Mutating a nanobody against a Sphaerobacter PRC-barrel domain-containing protein

Target, the PRC-barrel protein or a domain of it: MSEHRADIHRGVPVVDSDGRGVGIVAGVREDDFLVHRLEACGIYIPKDAVARVESDRVVLSRGVTDIELERWPREMHWPISAGAGGADDFPS

Starting nanobody, numbered sequentially along the chain: QVQLVESGGGLVQVGGSLRLSCVVSGSVKSLDFIGWYRQAPGKRREMVADISFDDSTKYAGSVKGRFTISRDNAKKTSYLQMNNVKPEDTGVYYCRLLYRGEYWGQGTQVTVSS

The two are predicted to dock like this:
């Protein structure tokens, strides 16, 4: 129990229930944690979605497809376009 | 402490090939989450390709079948093989690593001439 919450810290890799890479912990809040991802904006994952915390990774109880269907909050500023244009974060 | 340096960019003719390298230095044990992104003039930076913790790869639709991402954890290097390049591939290519933080390289220019 304490391992799920005490060991979740910035820099820890996050994998889904099948061992597929989700992203890396970018921040931790009281009841959720922010995970930065390669091809999508960051996502706040609730701590009760954690199946277990291993010595070097957080393992979620859900698959990556299911995670994408969840209404968990997304990080607002995403500097990478998923399609057509948006805010430009780098030139300025 | 952690630094990413892209290389291999330059001028390439339409239909040609180019291989980009991203060398990671510093206290990095593995390239668990690494990807390539690009930015054309006047456009937002976009994902090109990435490779994840479980070795699965993803590609932008515009490059699928033409570009291949790979990594060598022993050399701490990621590669982007660009084949059959098009004018639309012109831009600055950046690598991005999620390790113990988020790290970006300074970019390498790719220019596709017609």
């Amino acid at each position: 129990m304490s391992e799920h919450r005490a060991d979740i810290h910035r820099g820890v890799p996050v994998v889904d229930s099948d061992g597929r890479g989700v992203g890396i912990v970018a921040g931790v809040r009281e009841d959720d944690f922010l995970v930065h991802r390669l091809e999508a904006c960051g996502i706040y994952i609730p701590k009760d979605a954690v199946a277990r915390v291993e010595s070097d990774r957080v393992v979620l109880s859900r698959g990556v497809t299911d995670i994408e269907l969840e209404r968990w909050p997304r990080e607002m500023h995403w500097p990478i376009s998923a399609g057509a244009g948006g805010a430009d974060d780098f030139p300025s | 402490q952690v630094q990413l340096v892209e290389s291999g960019g330059g001028l390439v003719q339409v239909g040609g090939s180019l291989r980009l390298s991203c060398v990671v230095s510093g206290s990095v044990k593995s390239l668990d989450f690494i990807g390539w992104y690009r930015q054309a003039p006047g456009k937002r930076r976009e994902m090109v390709a990435d490779i994840s913790f479980d070795d699965s790869t993803k590609y932008a639709g515009s490059v699928k079948g033409r570009f291949t991402i790979s990594r060598d954890n022993a050399k701490k290097t990621s590669y982007l093989q660009m084949n059959n390049v098009k004018p639309e591939d012109t831009g600055v290519y950046y690598c991005r690593l999620l390790y113990r933080g988020e790290y970006w390289g300074q970019g390498t220019q790719v220019t596709v001439s017609s």

All structures and binding effects described here are computed predictions, and none is an experimental measurement.

Candidate 1. The template, meaning the best design so far, is at first the starting nanobody. Its K58, in CDR2, forms a salt bridge with target E39, and Y99, in CDR3, grazes target I24. What do K58→E and Y99→L do together? Result: Predicted affinity falls, and the nanobody can no longer be placed reliably. Setting one negative charge against another is a plausible cause, though the change at 99 may contribute.

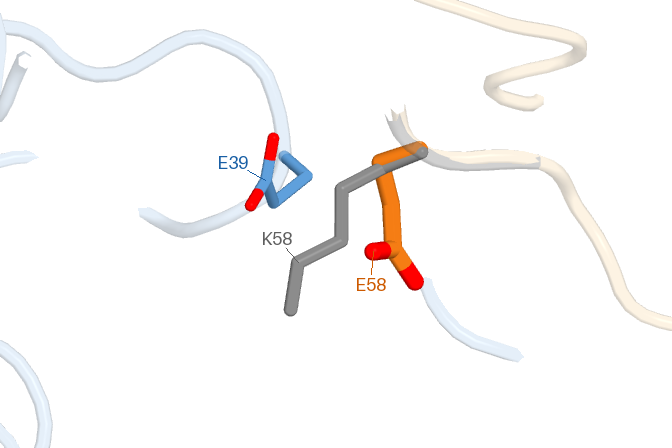
K58→E beside target E39, with the variant overlaid on the template's pose, the old side chain in gray, the new in orange and the target in blue. In every panel, a dashed line is a polar contact in that particular model; the discussion ignores those that don't recur across predictions.

Candidate 2. Binder I34, in CDR1, brushes target L38, while R100, in CDR3, lightly touches target R10, G11 and I24. How does the nanobody respond to I34→V with R100→Y? Result: The pair is predicted to weaken binding, and the binding geometry becomes uncertain. Such faint original contacts offer little explanation, and neither mutation can be singled out.

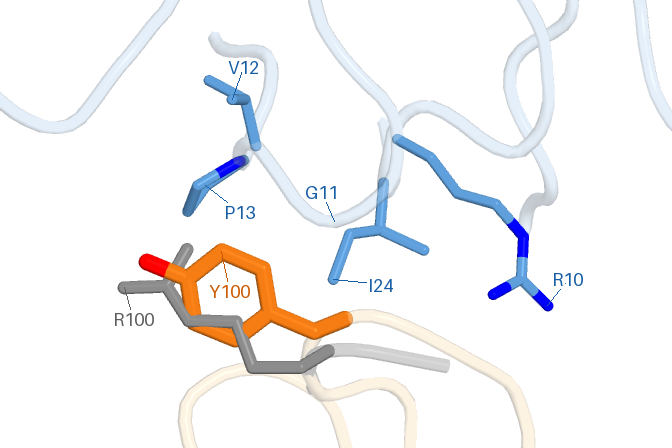
R100→Y, overlaid on the template's pose, with target R10, G11, V12, P13 and I24.

Candidate 3. Binder I51, in CDR2, makes only glancing contact with target L38. What follows from I51→M, which trades a branched hydrophobic side chain for a flexible one? Result: Predicted affinity decreases, with no dependable model of the complex. The contacts do not explain this, although isoleucine may help support CDR2 from within the nanobody.

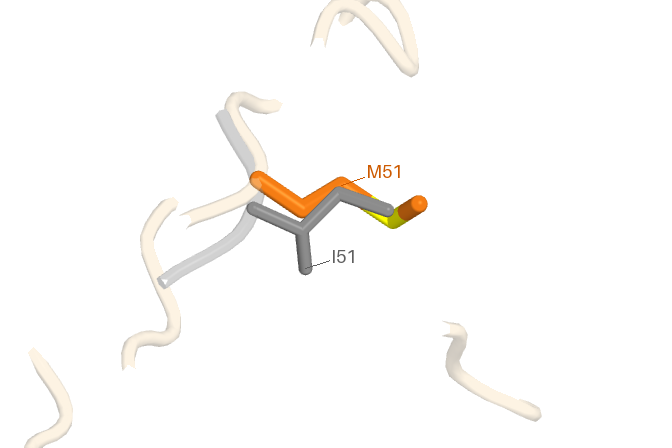
I51→M, with no target residue near enough to be drawn.

Candidate 4. Binder R100 lies at the fringe of target R10, G11 and I24. What happens with R100→L alone? Result: This mutation is predicted to weaken binding and leaves the pose in doubt. Both leucine and tyrosine remove the positive charge, so arginine's charge or long polar reach may matter more than its light contacts suggest.

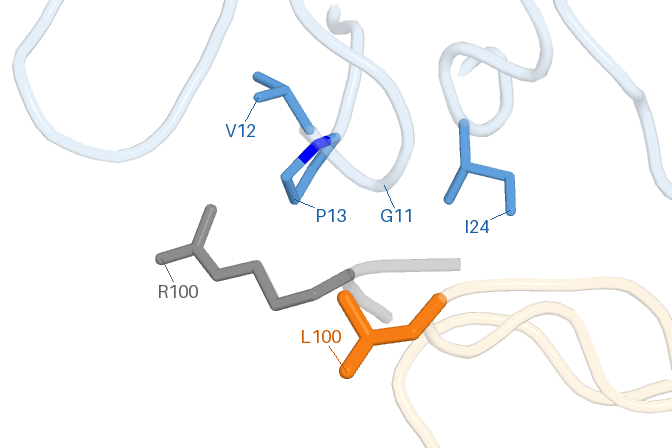
R100→L with target G11, V12, P13 and I24.

Candidate 5. Neither T57, in the binder's CDR2, nor E102, in its CDR3, keeps up any contact with the target. What comes of T57→Q with E102→D? Result: Predicted affinity rises sharply, and this becomes the template. D102 hydrogen-bonds to H36 on a target strand, while Q57 remains unengaged. Binder R44 gains contact with target D88, and binder R96 loses its hydrogen bond to the backbone of target L38. The shorter aspartate may hold its carboxylate in a better place for the histidine, but this pair alone cannot assign the credit.

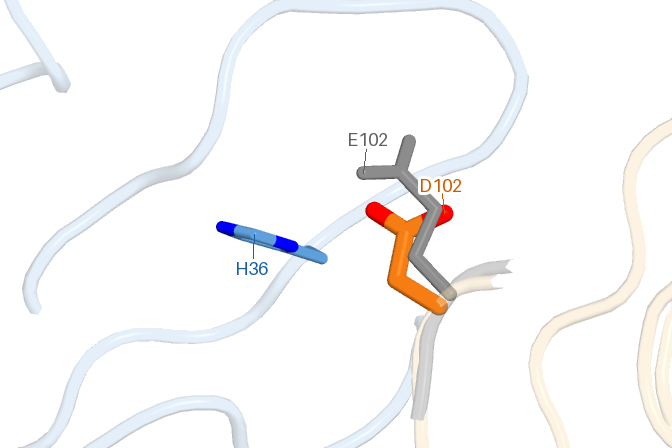
E102→D with target H36.

Candidate 6. Binder F53, in CDR2, rests against target P13, V15 and R57. Binder L98, in CDR3, nestles among target I24, H36, R37 and L38. Where do F53→L and L98→W take the design? Result: Predicted affinity falls steeply, and no trustworthy pose emerges. Tryptophan may be too bulky for the space that leucine fills, although two packing positions have changed at once.

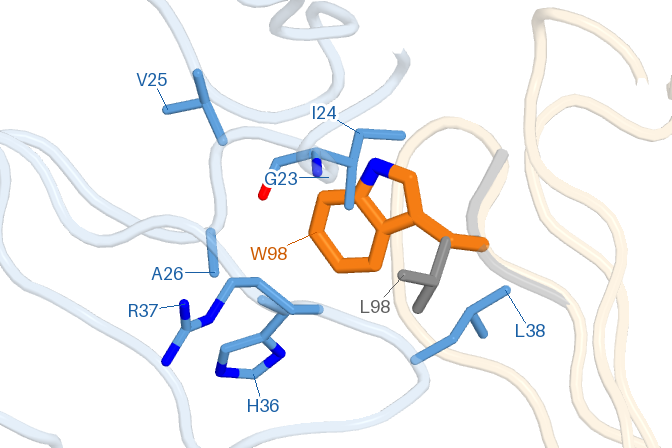
L98→W, overlaid on the template's pose, with target G23, I24, V25, A26, H36, R37 and L38.

Candidate 7. Binder I51 skims target L38, and L98 sits against target I24 and H36 through L38. What is the effect of two aromatic replacements, I51→Y and L98→W? Result: They are predicted to weaken binding greatly, with the nanobody's placement unresolved. Crowding at 98 would fit both tryptophan candidates, but position 51 is also sensitive on its own.

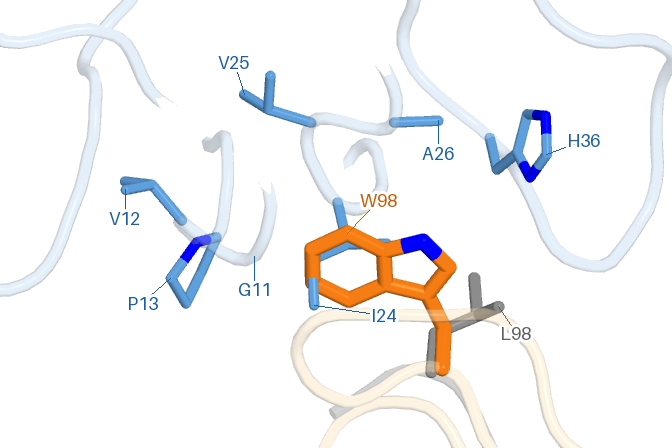
L98→W, overlaid on the template's pose, with target G11, V12, P13, I24, V25, A26 and H36.

Candidate 8. In the binder's CDR2, S52 and D54 both hydrogen-bond to the backbone of target G21, and D54 also leans on target R20. How do the longer side chains of S52→K and D54→Q fare? Result: Predicted affinity is essentially unchanged, and the template stays. K52 forms a salt bridge with target E39, while Q54 merely brushes target G19. The new bridge may offset the lost hydrogen bonds. Binder R44 and R45 also lose contact with target D88 and F90, respectively.

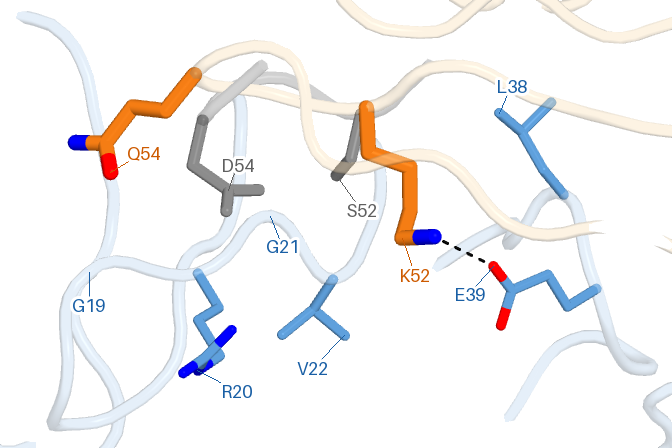
S52→K and D54→Q with target G19, R20, G21, V22, L38 and E39.

Candidate 9. Binder K58 lies along E39, in a target loop, and pairs with its charge. What does K58→H do by itself? Result: A large decrease in predicted affinity follows, and the pose becomes unreliable. Histidine is shorter than lysine and mostly uncharged at neutral pH, so it probably cannot maintain the salt bridge.

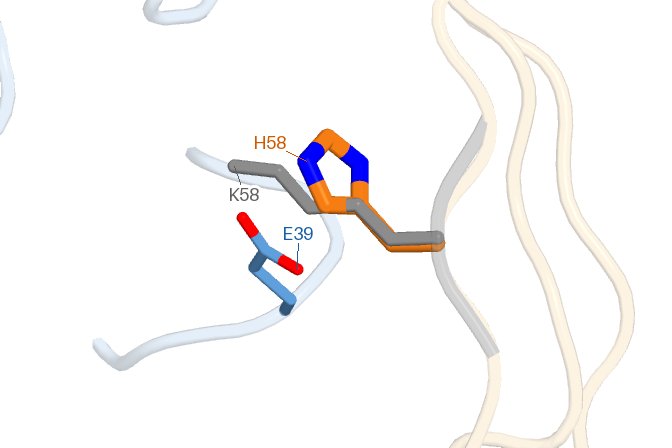
K58→H, overlaid on the template's pose, with target E39.

Candidate 10. The ring of binder F53 covers P13, V15 and R57, all on target strands. What if F53→G removes the side chain altogether? Result: Predicted affinity falls a long way. G53 has no lasting contact with the target. Binder F33 also loses target V22, R44 loses target D88, and R45 loses its backbone hydrogen bond to target S81. Uncovering this largely hydrophobic patch and making CDR2 more flexible probably loosens the wider interface.

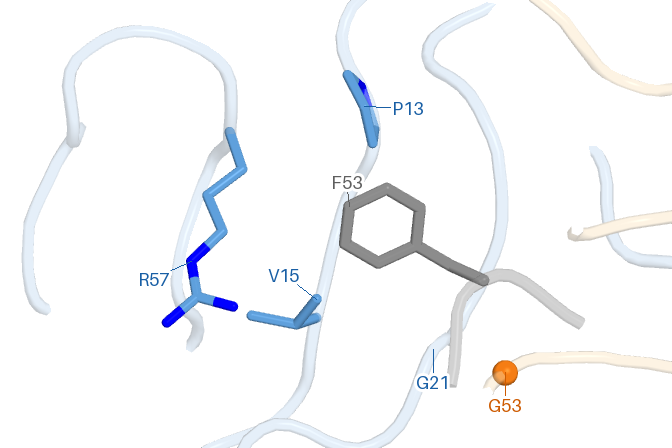
F53→G with target P13, V15, G21 and R57.

Candidate 11. Binder K58 bridges to target E39, and G101, in CDR3, just reaches target I24. What happens when K58→R, which keeps the charge, accompanies G101→T? Result: The combination is predicted to weaken binding severely, and no convincing complex forms in the model. Arginine's broader tip may fit poorly, or threonine may restrict a turn that needs glycine. This candidate cannot distinguish the two.

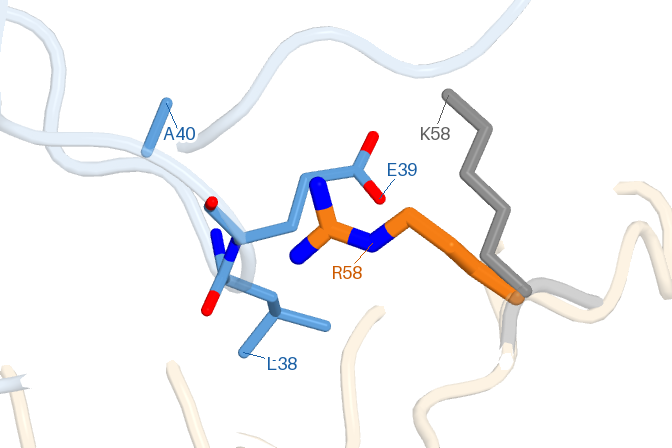
K58→R, overlaid on the template's pose, with target L38, E39 and A40.

Candidate 12. Binder G35, in CDR1, is marginally in touch with target L38. Binder D50, in CDR2, presses against that leucine and lies near the like charge of target E39. What do G35→V and D50→Y bring? Result: Predicted affinity decreases sharply, and the pose is uncertain. Any relief of charge repulsion may be outweighed by the added bulk around target L38.

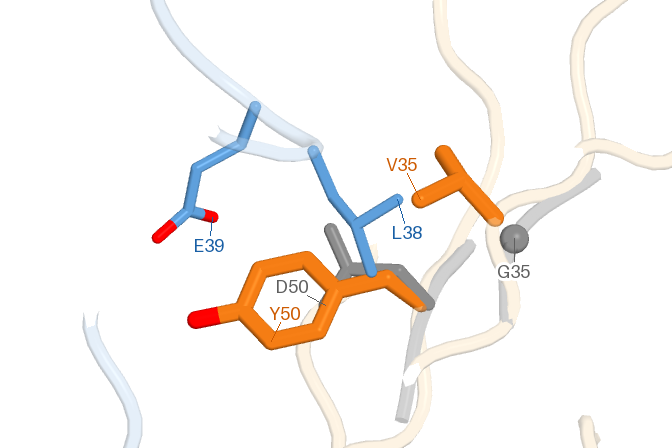
G35→V and D50→Y, overlaid on the template's pose, with target L38 and E39.

Candidate 13. Binder I34 grazes target L38, and F53 lies over target P13, V15 and R57. How does I34→F combine with F53→E? Result: Predicted affinity falls heavily, with no reliable placement of the nanobody. Glutamate could in principle pair with target R57, but it would suit the neighboring proline and valine poorly. The larger residue at 34 might also disturb the nanobody's core.

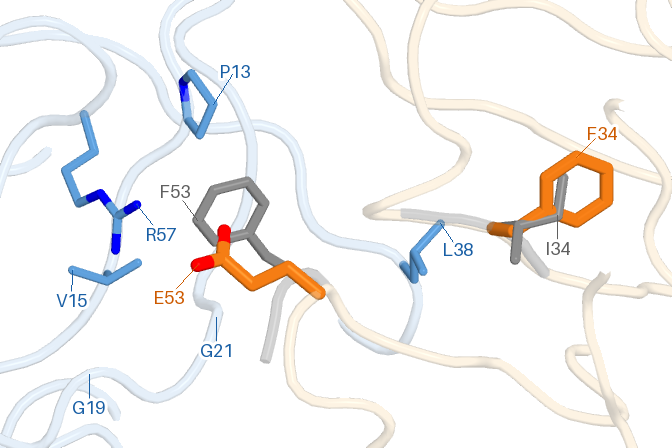
I34→F and F53→E, overlaid on the template's pose, with target P13, V15, G19, G21, L38 and R57.

Candidate 14. Binder D32, in CDR1, brushes target P13, while binder Q57 stays clear of the target. What changes with D32→N and the reversion Q57→T? Result: Predicted affinity holds about level, so the template is kept. Neither new residue engages the target consistently. Binder F33 gains target I24, and R44 loses target D88. Since threonine returns at no apparent cost, E102→D is the likelier source of candidate 5's gain, though D32→N clouds the comparison.

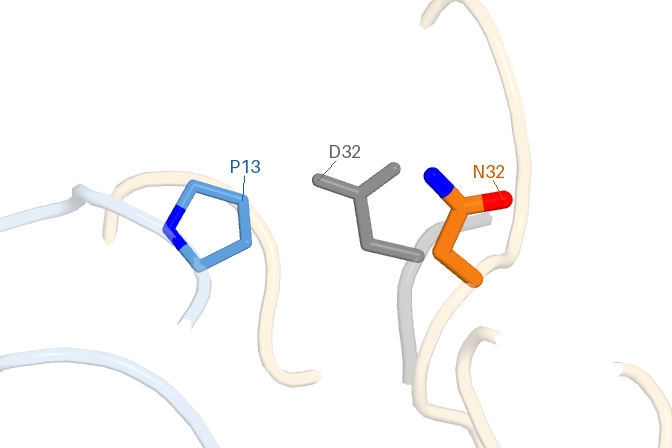
D32→N with target P13.

Candidate 15. Binder F33, in CDR1, spreads across target G21, V22, G23 and L38. What does the smaller hydrophobic side chain of F33→L do here? Result: It is predicted to weaken binding. L33 keeps target G23 and L38 but loses G21 and V22. Binder F53 gains target G21 and loses target R57, while binder D54 and R44 lose target R20 and D88, respectively. Glycines leave the target's backbone exposed, and a flat ring probably covers that surface better than leucine can.

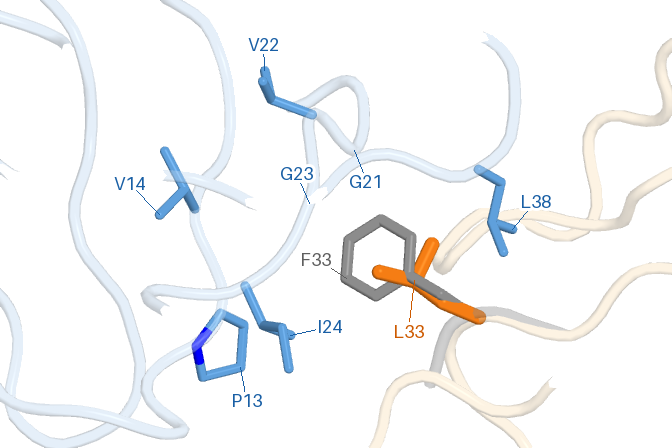
F33→L with target P13, V14, G21, V22, G23, I24 and L38.

Candidate 16. Binder F53 sits against target P13, V15 and R57. What is the effect of F53→L with no accompanying mutation? Result: It is predicted to strengthen binding greatly, and this becomes the template. L53 touches the same residues and target G21, but only lightly, and binder R44 and R45 lose target D88 and F90. These contacts do not explain the gain. Given the loss with glycine, perhaps the site needs some hydrophobic bulk yet accommodates leucine more easily than a ring. L98→W now looks responsible for candidate 6's decline.

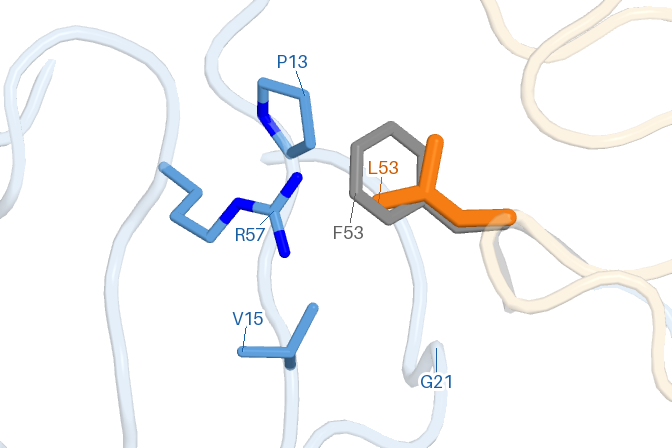
F53→L with target P13, V15, G21 and R57.

Candidate 17. Binder Y99, in CDR3, only skims target I24. What follows when Y99→E puts a negative charge there? Result: Predicted affinity decreases steeply. E99 still grazes target I24, but binder R44 loses target S81, and S52 loses its hydrogen bond to the backbone of target G21. With the local contact so similar, the tyrosine's role may lie in shaping CDR3.

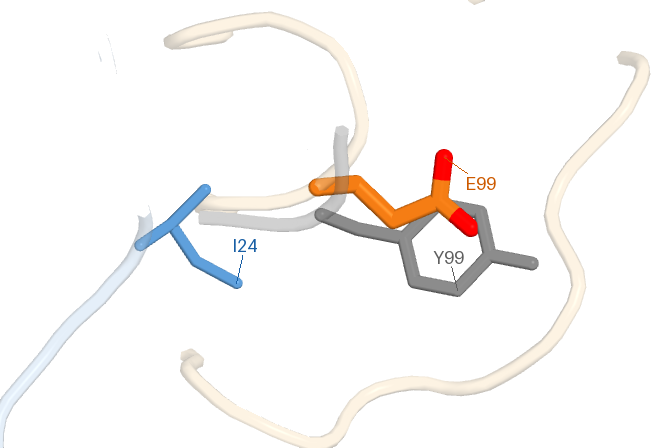
Y99→E with target I24.

Candidate 18. Binder S56, in CDR2, brushes target R20, as Y99 does target I24. How do S56→Q and Y99→M play out? Result: There is a large fall in predicted affinity. Both light contacts persist, but the nanobody shifts position. Its framework residues Y37 and R44 lose target I80 and S81, respectively, and R45 loses its backbone hydrogen bond to S81. Every candidate lacking Y99 fares worse, which suggests a need for the ring, though S56→Q may contribute here.

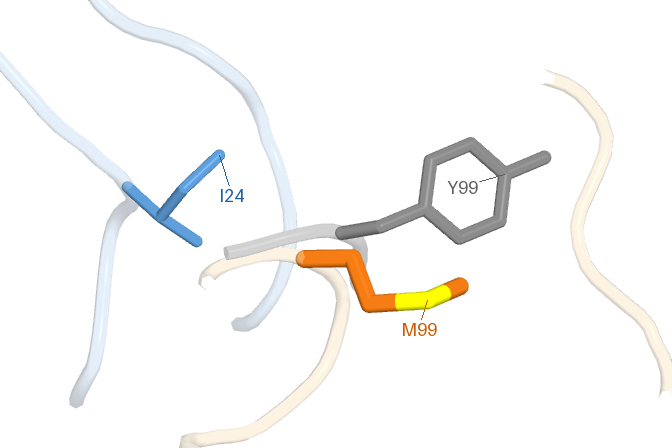
Y99→M with target I24.

Candidate 19. Binder F33 covers target G21 through G23 and L38, and K58 pairs with target E39. What do F33→A and K58→R produce? Result: Together they are predicted to weaken binding substantially, leaving the pose undetermined. Alanine removes even more surface than leucine does at 33, a likely cost. Arginine at 58 again has a companion mutation, so its own effect remains unknown.

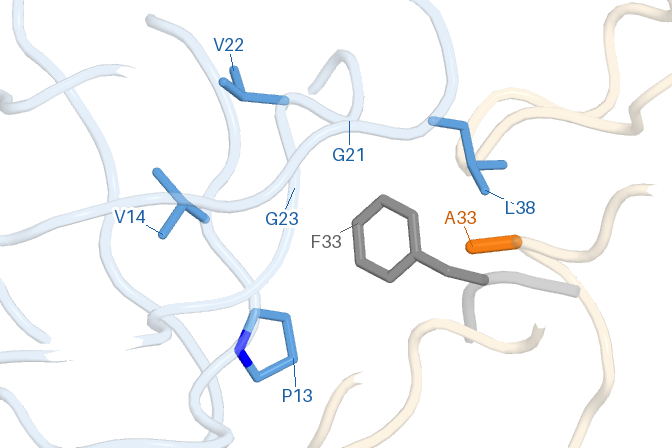
F33→A with target P13, V14, G21, V22, G23 and L38.

The best design overall is candidate 16. It carries T57→Q, E102→D and F53→L, and has a confidently modelled interface and far higher predicted affinity than the starting nanobody.

Final sequence: QVQLVESGGGLVQVGGSLRLSCVVSGSVKSLDFIGWYRQAPGKRREMVADISLDDSQKYAGSVKGRFTISRDNAKKTSYLQMNNVKPEDTGVYYCRLLYRGDYWGQGTQVTVSS

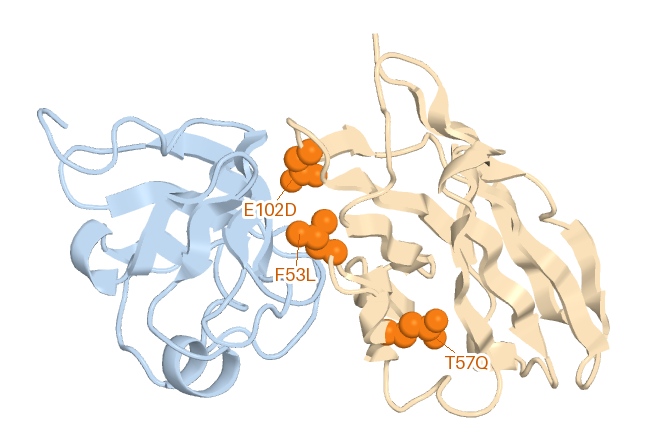
The final complex, with the target in pale blue, the nanobody in pale orange and the side chains that differ from the start as orange spheres.

What does this target want from a binder? The predictions favor close, moderately sized packing around target L38. On the binder, that means a flat aromatic ring at 33 across target G21 through G23, and leucine at 98 against target I24 and H36 through L38. Over target P13 and V15, leucine at binder position 53 is preferred to phenylalanine, and glycine does much worse than either.

Around this packing, the predictions favor lysine at binder position 58 for target E39 and, probably, aspartate at 102 for target H36. Binder S52 and D54 hydrogen-bond to the backbone of target G21, although a lysine at 52 bridging to E39, paired with glutamine at 54, does about as well. Other modelled contacts are never tested by mutation: binder Y37 and R96 bond to the backbone of target L38 and R37, respectively, and framework residues Y37, R44, R45 and W104 hold the target loop from W78 to S81.

The predictions argue against tryptophan at binder position 98, added bulk at 35 and 50 together, shrinking F33 and giving up the charge at 58. They also favor keeping binder I51, Y99 and R100, where single mutations lower predicted affinity even though these residues hardly meet the target.